# Nanobody design against a phosphotransferase system EIIB domain

The target was the phosphotransferase system EIIB component type 2/3 domain-containing protein from Bacilli.

Target sequence: MKRKRIYVCCGTGIATSTVIVKKVSEFLDENNVQYDISQYIVSDIPSKVANKKPDVVISSTTISSDLGDVPVVLGRSFLTGIGKDKTKQEIREILGF

Starting nanobody, numbered sequentially along the chain: QVQLQESGGGLVQAGGSLRLSCAASGRTDNLLVMGWFRQAPGKEREFVAAVVEVLGRTYYADSVKGRFTISRDNAKNTVFLQMNSLKPEDTAVYYCAGSHTYTNPEREENYDYWGKGTQVTVSS

Here is the predicted structure of the unmutated complex.
Amino acid sequence: MKRKRIYVCCGTGIATSTVIVKKVSEFLDENNVQYDISQYIVSDIPSKVANKKPDVVISSTTISSDLGDVPVVLGRSFLTGIGKDKTKQEIREILGF
Amino acid sequence: QVQLQESGGGLVQAGGSLRLSCAASGRTDNLLVMGWFRQAPGKEREFVAAVVEVLGRTYYADSVKGRFTISRDNAKNTVFLQMNSLKPEDTAVYYCAGSHTYTNPEREENYDYWGKGTQVTVSS
Repeated sequence: MKRKRIYVCCGTGIATSTVIVKKVSEFLDENNVQYDISQYIVSDIPSKVANKKPDVVISSTTISSDLGDVPVVLGRSFLTGIGKDKTKQEIREILGF
Repeated sequence: QVQLQESGGGLVQAGGSLRLSCAASGRTDNLLVMGWFRQAPGKEREFVAAVVEVLGRTYYADSVKGRFTISRDNAKNTVFLQMNSLKPEDTAVYYCAGSHTYTNPEREENYDYWGKGTQVTVSS
């Protein structure tokens, strides 16, 4: 399984993306997934995706910009604690583990 | 944009200690990794230490393990390098670096922002 590229972003404040980074990293570590993880503001995501395509974007909010075929997962469940298993399953399916 | 400014360098006798500081300003809440590199005259810049605050992880070059400690201020705007038991071979310009991306923190190409450096000179 190849190293996965993860972008995390937040539309309402950068501090919430840090929490998502922590929770996603813990989940991937628990499953022995090799990854790089980056934290960006949501407005930078289109340019970052165009420059270097990630395997998934995990966002606390919907992204209105067209990211092509890059999957987007709503990561708000990592902030609230509600629905984390469903979000984790989405990530498993996208990354293939 | 992030700006990094080092301070705390100077002249110290072998066996002594120095504490370097790196003040970050600008969009610092985007930084996942903060690190220190150093460059001695005539040598390539080399990794010293890094901290990934959100994961509670620290990394050290083998040459400094047990002597240097990287740490972070609770306010998240300053990273420190406590350097103990200094040797003449520690003489170098020390650079603070920062990255949006957590990946191989020992590799300088993975860092987005760099300070101007602070001179550390260890006399024998």

All structures and effects on binding described here were computed, not measured.

## 1. T103D

With T103D introduced, the binder's predicted affinity fell sharply from that of the starting design, the initial reference. In CDR3, T103 had packed against target D36, and the mutant had no reliable pose. Placing one carboxylate beside another probably caused repulsion.

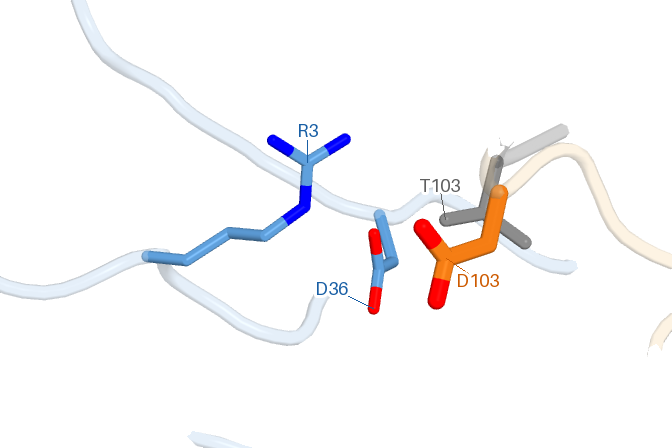
T103D is overlaid on the earlier pose near target R3 and D36, with the old side chain gray, the new one orange and target residues blue. Here and below, any dashes link polar atoms that lie close in one sampled model; the text goes by what most predictions agree on, which may be fewer bonds.

## 2. L31I/T103S/E106R

After L31I/T103S/E106R, the complex was predicted to form much less readily, and no dependable pose emerged. Neither L31 in CDR1 nor E106 in CDR3 had made steady target contact. Serine removed a methyl group from the residue lying against target D36, but the loss could not be assigned to any one edit.

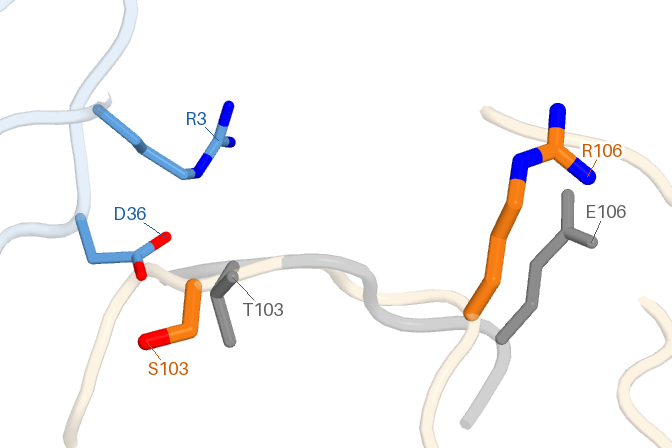
T103S and E106R are shown with target R3 and D36.

## 3. L32P

The computed verdict on L32P was beneficial, and this mutant became the reference. In CDR1, L32 had packed against target V21, S38 and Q39, whereas proline made no steady contact.

The pose shifted, and binder N30 now lay against target Q39, hydrogen bonding to its side chain and backbone. Binder D29 lost its backbone hydrogen bond to Q39, binder R57 its salt bridge to target D29, and binder T103 its packing on target D36. Proline restricts the backbone, so the gain may have come from repositioning CDR1.

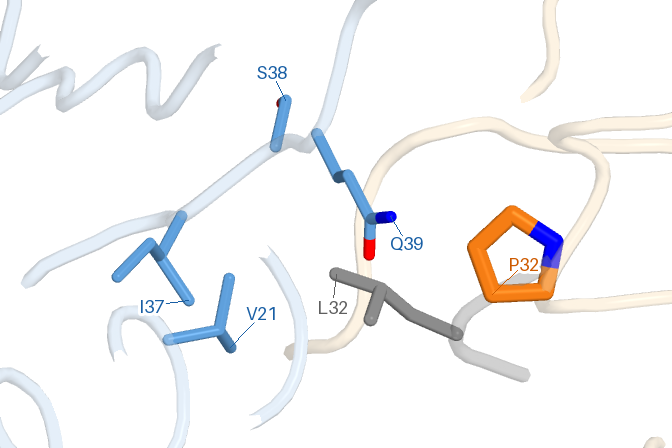
L32P is shown with target V21, I37, S38 and Q39.

## 4. N30Q/T101V/Y113L

Against the reference, N30Q/T101V/Y113L was predicted to bind far worse and could not be placed with confidence. Glutamine lengthened the binder side chain that had hydrogen bonded to target Q39. Valine kept the shape of T101 in CDR3 but lacked a hydroxyl for its bond to target S38. Either could have mattered, while binder Y113 had only grazed target K48.

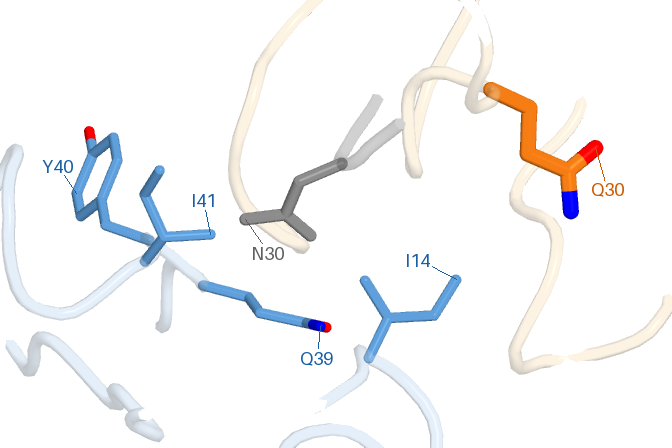
N30Q is overlaid on the earlier pose near target I14, Q39, Y40 and I41.

## 5. H100D/T103S/N104D

With H100D/T103S/N104D in CDR3, predicted affinity dropped steeply and the pose became uncertain. Binder H100 had paired backbone to backbone with target Q39 and packed on Y40. Binder T103 and N104 had both hydrogen bonded to target D36, and to the backbone of I37 and Y35 respectively. Two new negative charges along this strand may have been unfavorable, though their effects were not separated.

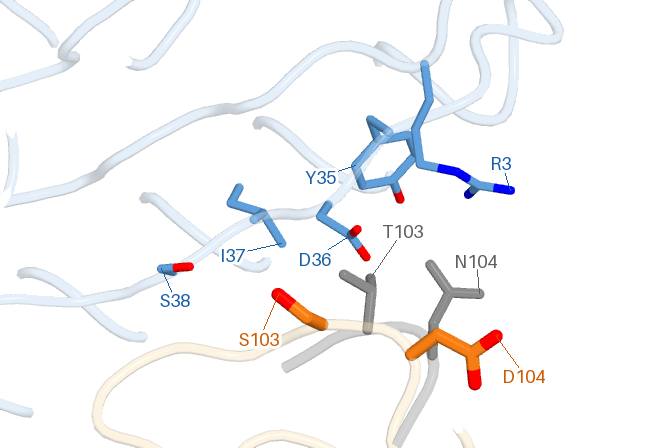
T103S and N104D are overlaid on the earlier pose near target R3 and Y35 through S38.

## 6. D112G

D112G alone was expected to make the complex form far less readily, and left no trustworthy pose. This CDR3 aspartate had only brushed target Y40, so its contacts did not explain the result. It may have supported the loop's conformation, which flexible glycine could have loosened.

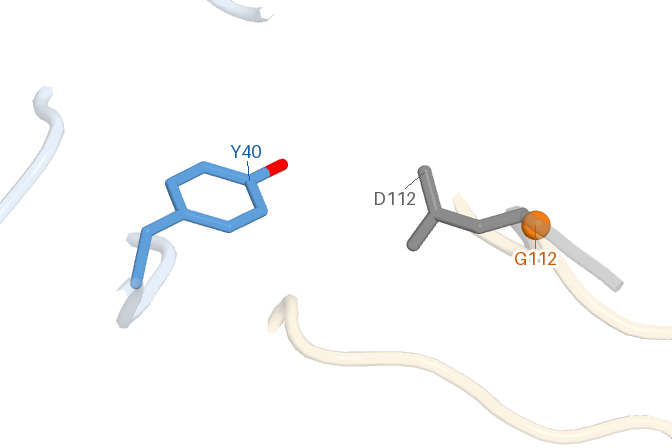
D112G is shown with target Y40.

## 7. R27N/T101S/D112E

R27N/T101S/D112E was judged strongly detrimental in the prediction, with no settled pose. Neutral asparagine could not replace the salt bridge from R27 in CDR1 to target D44. Serine retained a hydroxyl but lost the methyl of binder T101, which had packed on target D36, and glutamate lengthened binder D112 while keeping its charge. The salt bridge was a plausible cause, but was not tested alone.

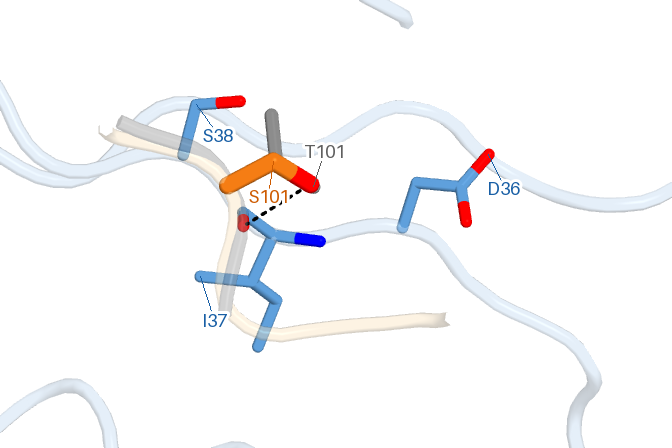
T101S is shown with target D36, I37 and S38.

## 8. R27V/H100W/N110H

Compared with the reference, R27V/H100W/N110H was predicted to bind much worse. Binder V27 made no steady contact, forfeiting the salt bridge to target D44. Binder W100 kept the backbone pairing with target Q39 and packed on I14, Q39 and Y40, while H110 in CDR3 preserved a hydrogen bond to target D36.

Meanwhile, binder N30 lost its packing on I14 and its hydrogen bonds to Q39. The bulky indole may have displaced it, although either other edit could have contributed.

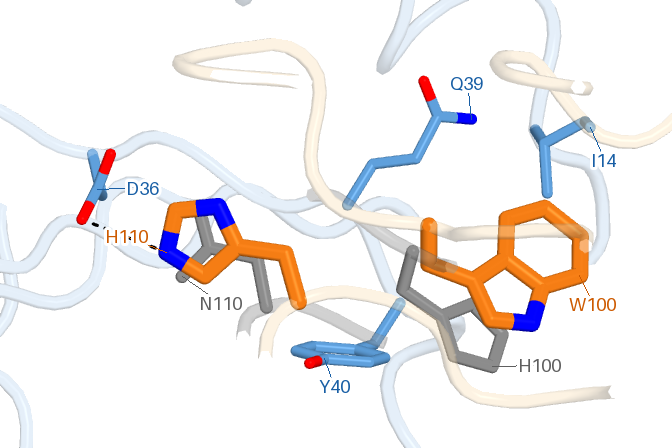
H100W and N110H are shown with target I14, D36, Q39 and Y40.

## 9. N110S

With N110S introduced, modelled affinity fell a long way. Binder N110 had hydrogen bonded to target D36, which the shorter serine apparently could not reach. Binder N30 also lost its packing and hydrogen bonds with target Q39, suggesting that a change in CDR3 could unsettle CDR1.

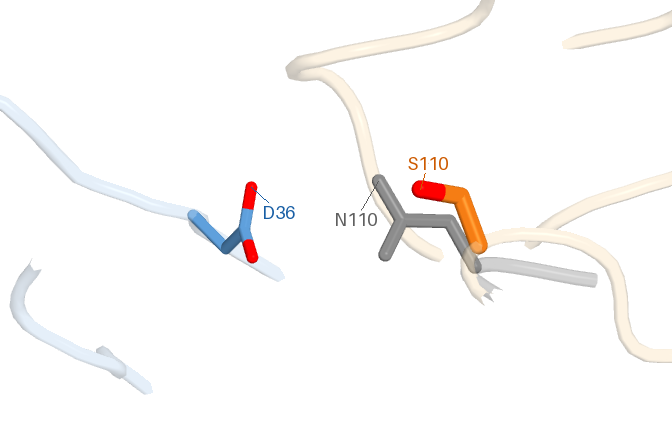
N110S is shown with target D36.

## 10. V54L/Y102K/D112F

After V54L/Y102K/D112F, the complex was predicted to form far less readily and had no credible pose. Binder Y102 had packed on target V21 and Q39, hydrogen bonded to Q39 and paired with the I37 backbone. Lysine put a flexible, charged chain in place of that ring. The mutant also enlarged V54 in CDR2, which had rested on target T18, and replaced the sensitive binder D112, so several explanations remained.

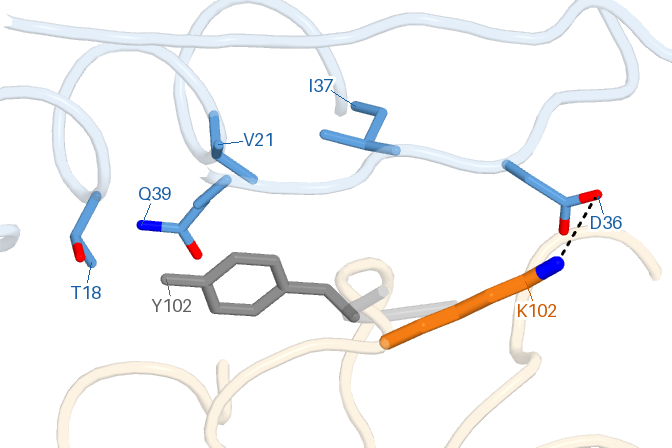
Y102K is shown with target T18, V21, D36, I37 and Q39.

## 11. D29E/N30L/N104G

The prediction for D29E/N30L/N104G was favorable, and the mutant became the reference. Binder L30 gave up asparagine's hydrogen bonds to target Q39 but extended its packing from I14 and Q39 to Y40 and I41. Leucine plausibly suited this largely nonpolar patch, though the edit was not isolated.

Binder E29, like the aspartate before it, only skimmed target I14. Binder G104 lost the hydrogen bonds to target Y35 and D36, and binder R107 gained packing on target R3.

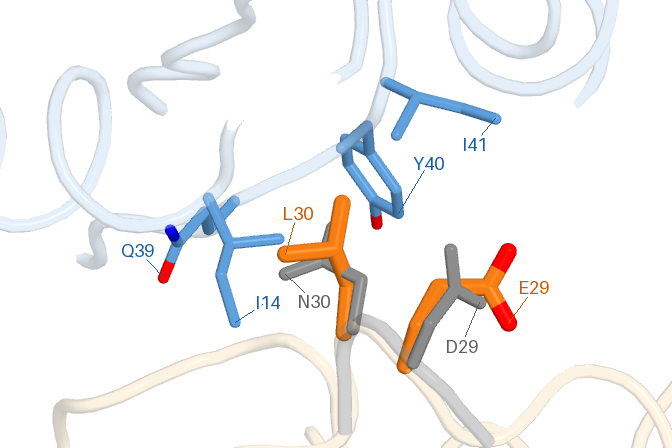
N30L and D29E are shown with target I14, Q39, Y40 and I41.

## 12. T103S

Relative to the new reference, T103S was predicted to bind far worse. Binder T103 had packed on target Y35 and D36 and hydrogen bonded to D36 and the I37 backbone. Serine kept the D36 bond, but lost the packing and bonded to the Y35 backbone instead of I37. Binder E29 gained packing on target I14, evidently too little to compensate. In this pose, threonine's methyl probably helped seat CDR3.

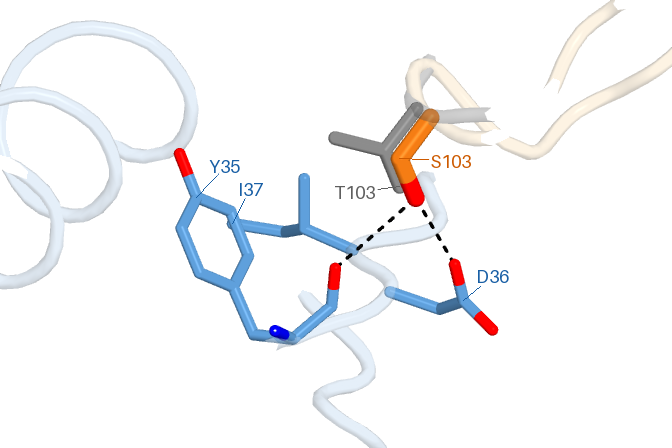
T103S is shown with target Y35, D36 and I37.

## 13. P32L/H100L/T103S/G104D

With P32L/H100L/T103S/G104D introduced, predicted affinity rose, and this mutant took over as the reference. Binder L32 recovered its original packing on target V21, S38 and Q39, and binder L100 kept histidine's backbone pairing with Q39 and packing on Y40. Binder S103 packed on and hydrogen bonded to target D36, while binder D104 only grazed target R3.

The pose shifted again. Binder E29 gained packing on target I14, binder L30 a backbone hydrogen bond to target Q39, and L55 in CDR2 packing on target K22. Binder Y102 lost its contacts with target V21 and Q39. No single edit could be credited, but the success of a mutant that reversed L32P and included T103S suggested that both positions depended on their surroundings.

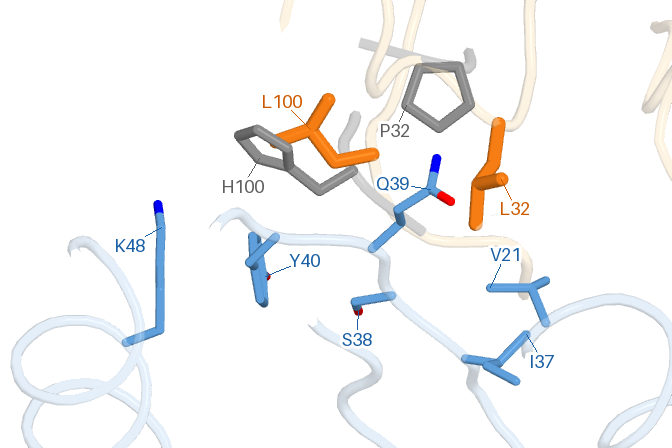
H100L and P32L are shown with target V21, I37, S38, Q39, Y40 and K48.

## 14. R27K/L30V/L100F/D104Y

R27K/L30V/L100F/D104Y was expected to make the complex form less readily. Despite its charge, binder K27 kept neither arginine's salt bridge to target D44 nor its packing on I41. The shorter binder V30 reached only target I14, losing Q39, Y40 and I41. Binder F100 matched leucine's contacts, and binder Y104 packed on and hydrogen bonded to target R3. The CDR1 losses seemed to outweigh that gain.

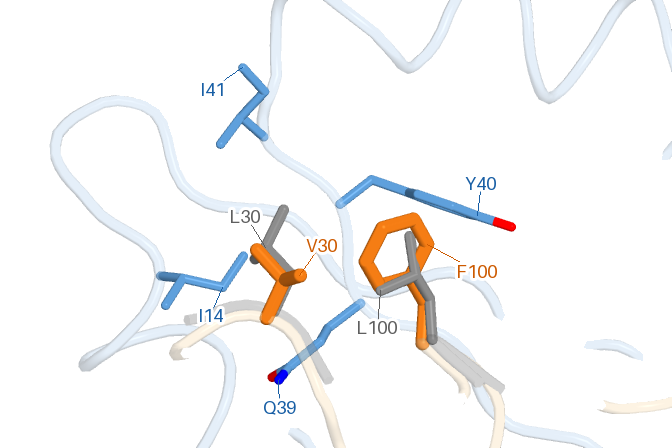
L30V and L100F are shown with target I14, Q39, Y40 and I41.

## 15. R27H/R57I/T101A/D104W

The computed verdict on R27H/R57I/T101A/D104W was heavily detrimental, and no reliable pose was found. The mutant removed both arginines that had formed salt bridges, binder R27 to target D44 and R57 in CDR2 to target D29. It also deleted the binder T101 hydroxyl that had bonded to target S38, and added bulk at binder position 104 near target R3. The combined loss of polar anchors was a likely cause.

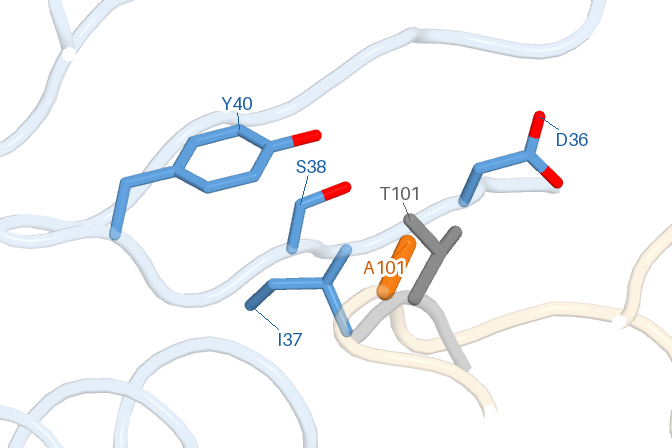
T101A is overlaid on the earlier pose near target D36, I37, S38 and Y40.

## 16. E106R

Versus the reference, E106R was predicted to bind about equally well, and it was not carried forward. Neither side chain made steady target contact, which probably explained why reversing the charge at this CDR3 position mattered so little.

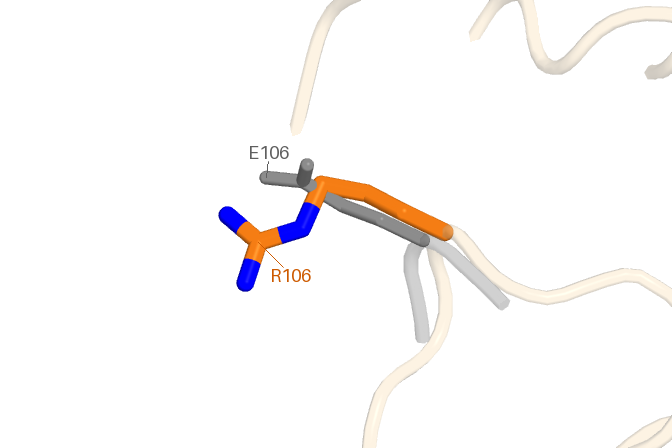
E106R is shown with no target residue close enough to draw.

## 17. L100M/T101S/Y102F/S103Y

With L100M/T101S/Y102F/S103Y introduced, predicted affinity fell sharply. Binder M100 and S101 preserved their predecessors' contacts with target Q39, Y40 and S38. Binder F102 still packed on and paired with target I37 but no longer packed on Y35. Binder Y103 lay against target R3 and D36 without the D36 hydrogen bond, and binder L55 lost target K22. Backbone pairing survived, so the side chains' fit may have been at fault.

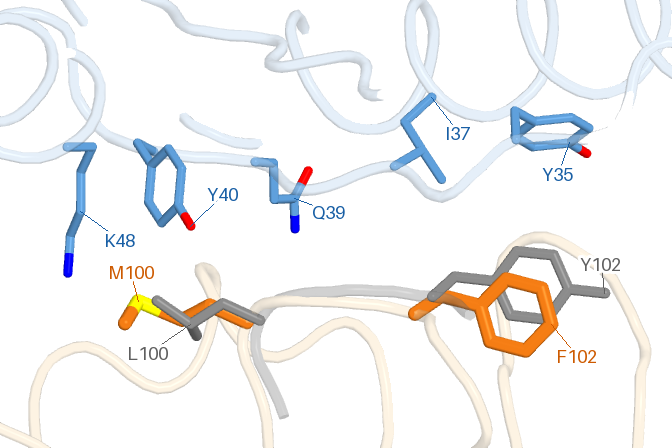
L100M and Y102F are shown with target Y35, I37, Q39, Y40 and K48.

## The resulting design

Mutant 13 was the best overall, with a confidently modelled interface and far better predicted binding than the start. Its net edits were D29E/N30L/H100L/T103S/N104D.

Final sequence: QVQLQESGGGLVQAGGSLRLSCAASGRTELLLVMGWFRQAPGKEREFVAAVVEVLGRTYYADSVKGRFTISRDNAKNTVFLQMNSLKPEDTAVYYCAGSLTYSDPEREENYDYWGKGTQVTVSS

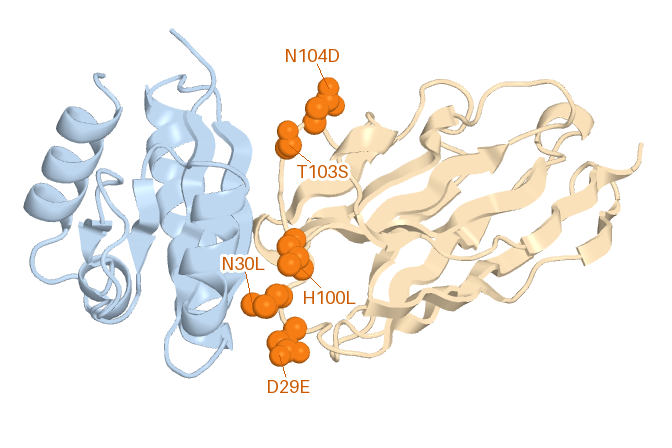
The final complex is shown with the target pale blue, the binder pale orange and side chains that differ from the start as orange spheres.

## What the predictions favored

The predictions favored a CDR3 laid along the target strand from Y35 to Y40, with binder positions 100 and 102 pairing with the backbone of target Q39 and I37. Their preferred side chains were leucine against target Y40 and tyrosine against target Y35 and I37. Small hydroxyl side chains at binder positions 101 and 103 served target S38 and D36. Threonine stayed at 101, whereas the choice of serine or threonine at 103 depended on context.

Around that core, the best design used nonpolar side chains: binder L30 on target I14, Y40 and I41, binder L32 on target V21, and binder V54 and L55 on the target helix at T18, K22 and S25. Binder R27 and R57 met the acidic target residues D44 and D29. Every mutant that replaced R27 fared worse, although each carried other edits.

Single edits argued against aspartate at binder position 103, serine at 110 and glycine at 112, while position 106 tolerated a charge reversal. Combined edits counted more tentatively against shortening binder L30, replacing T101 or Y102, or putting a large ring at 103.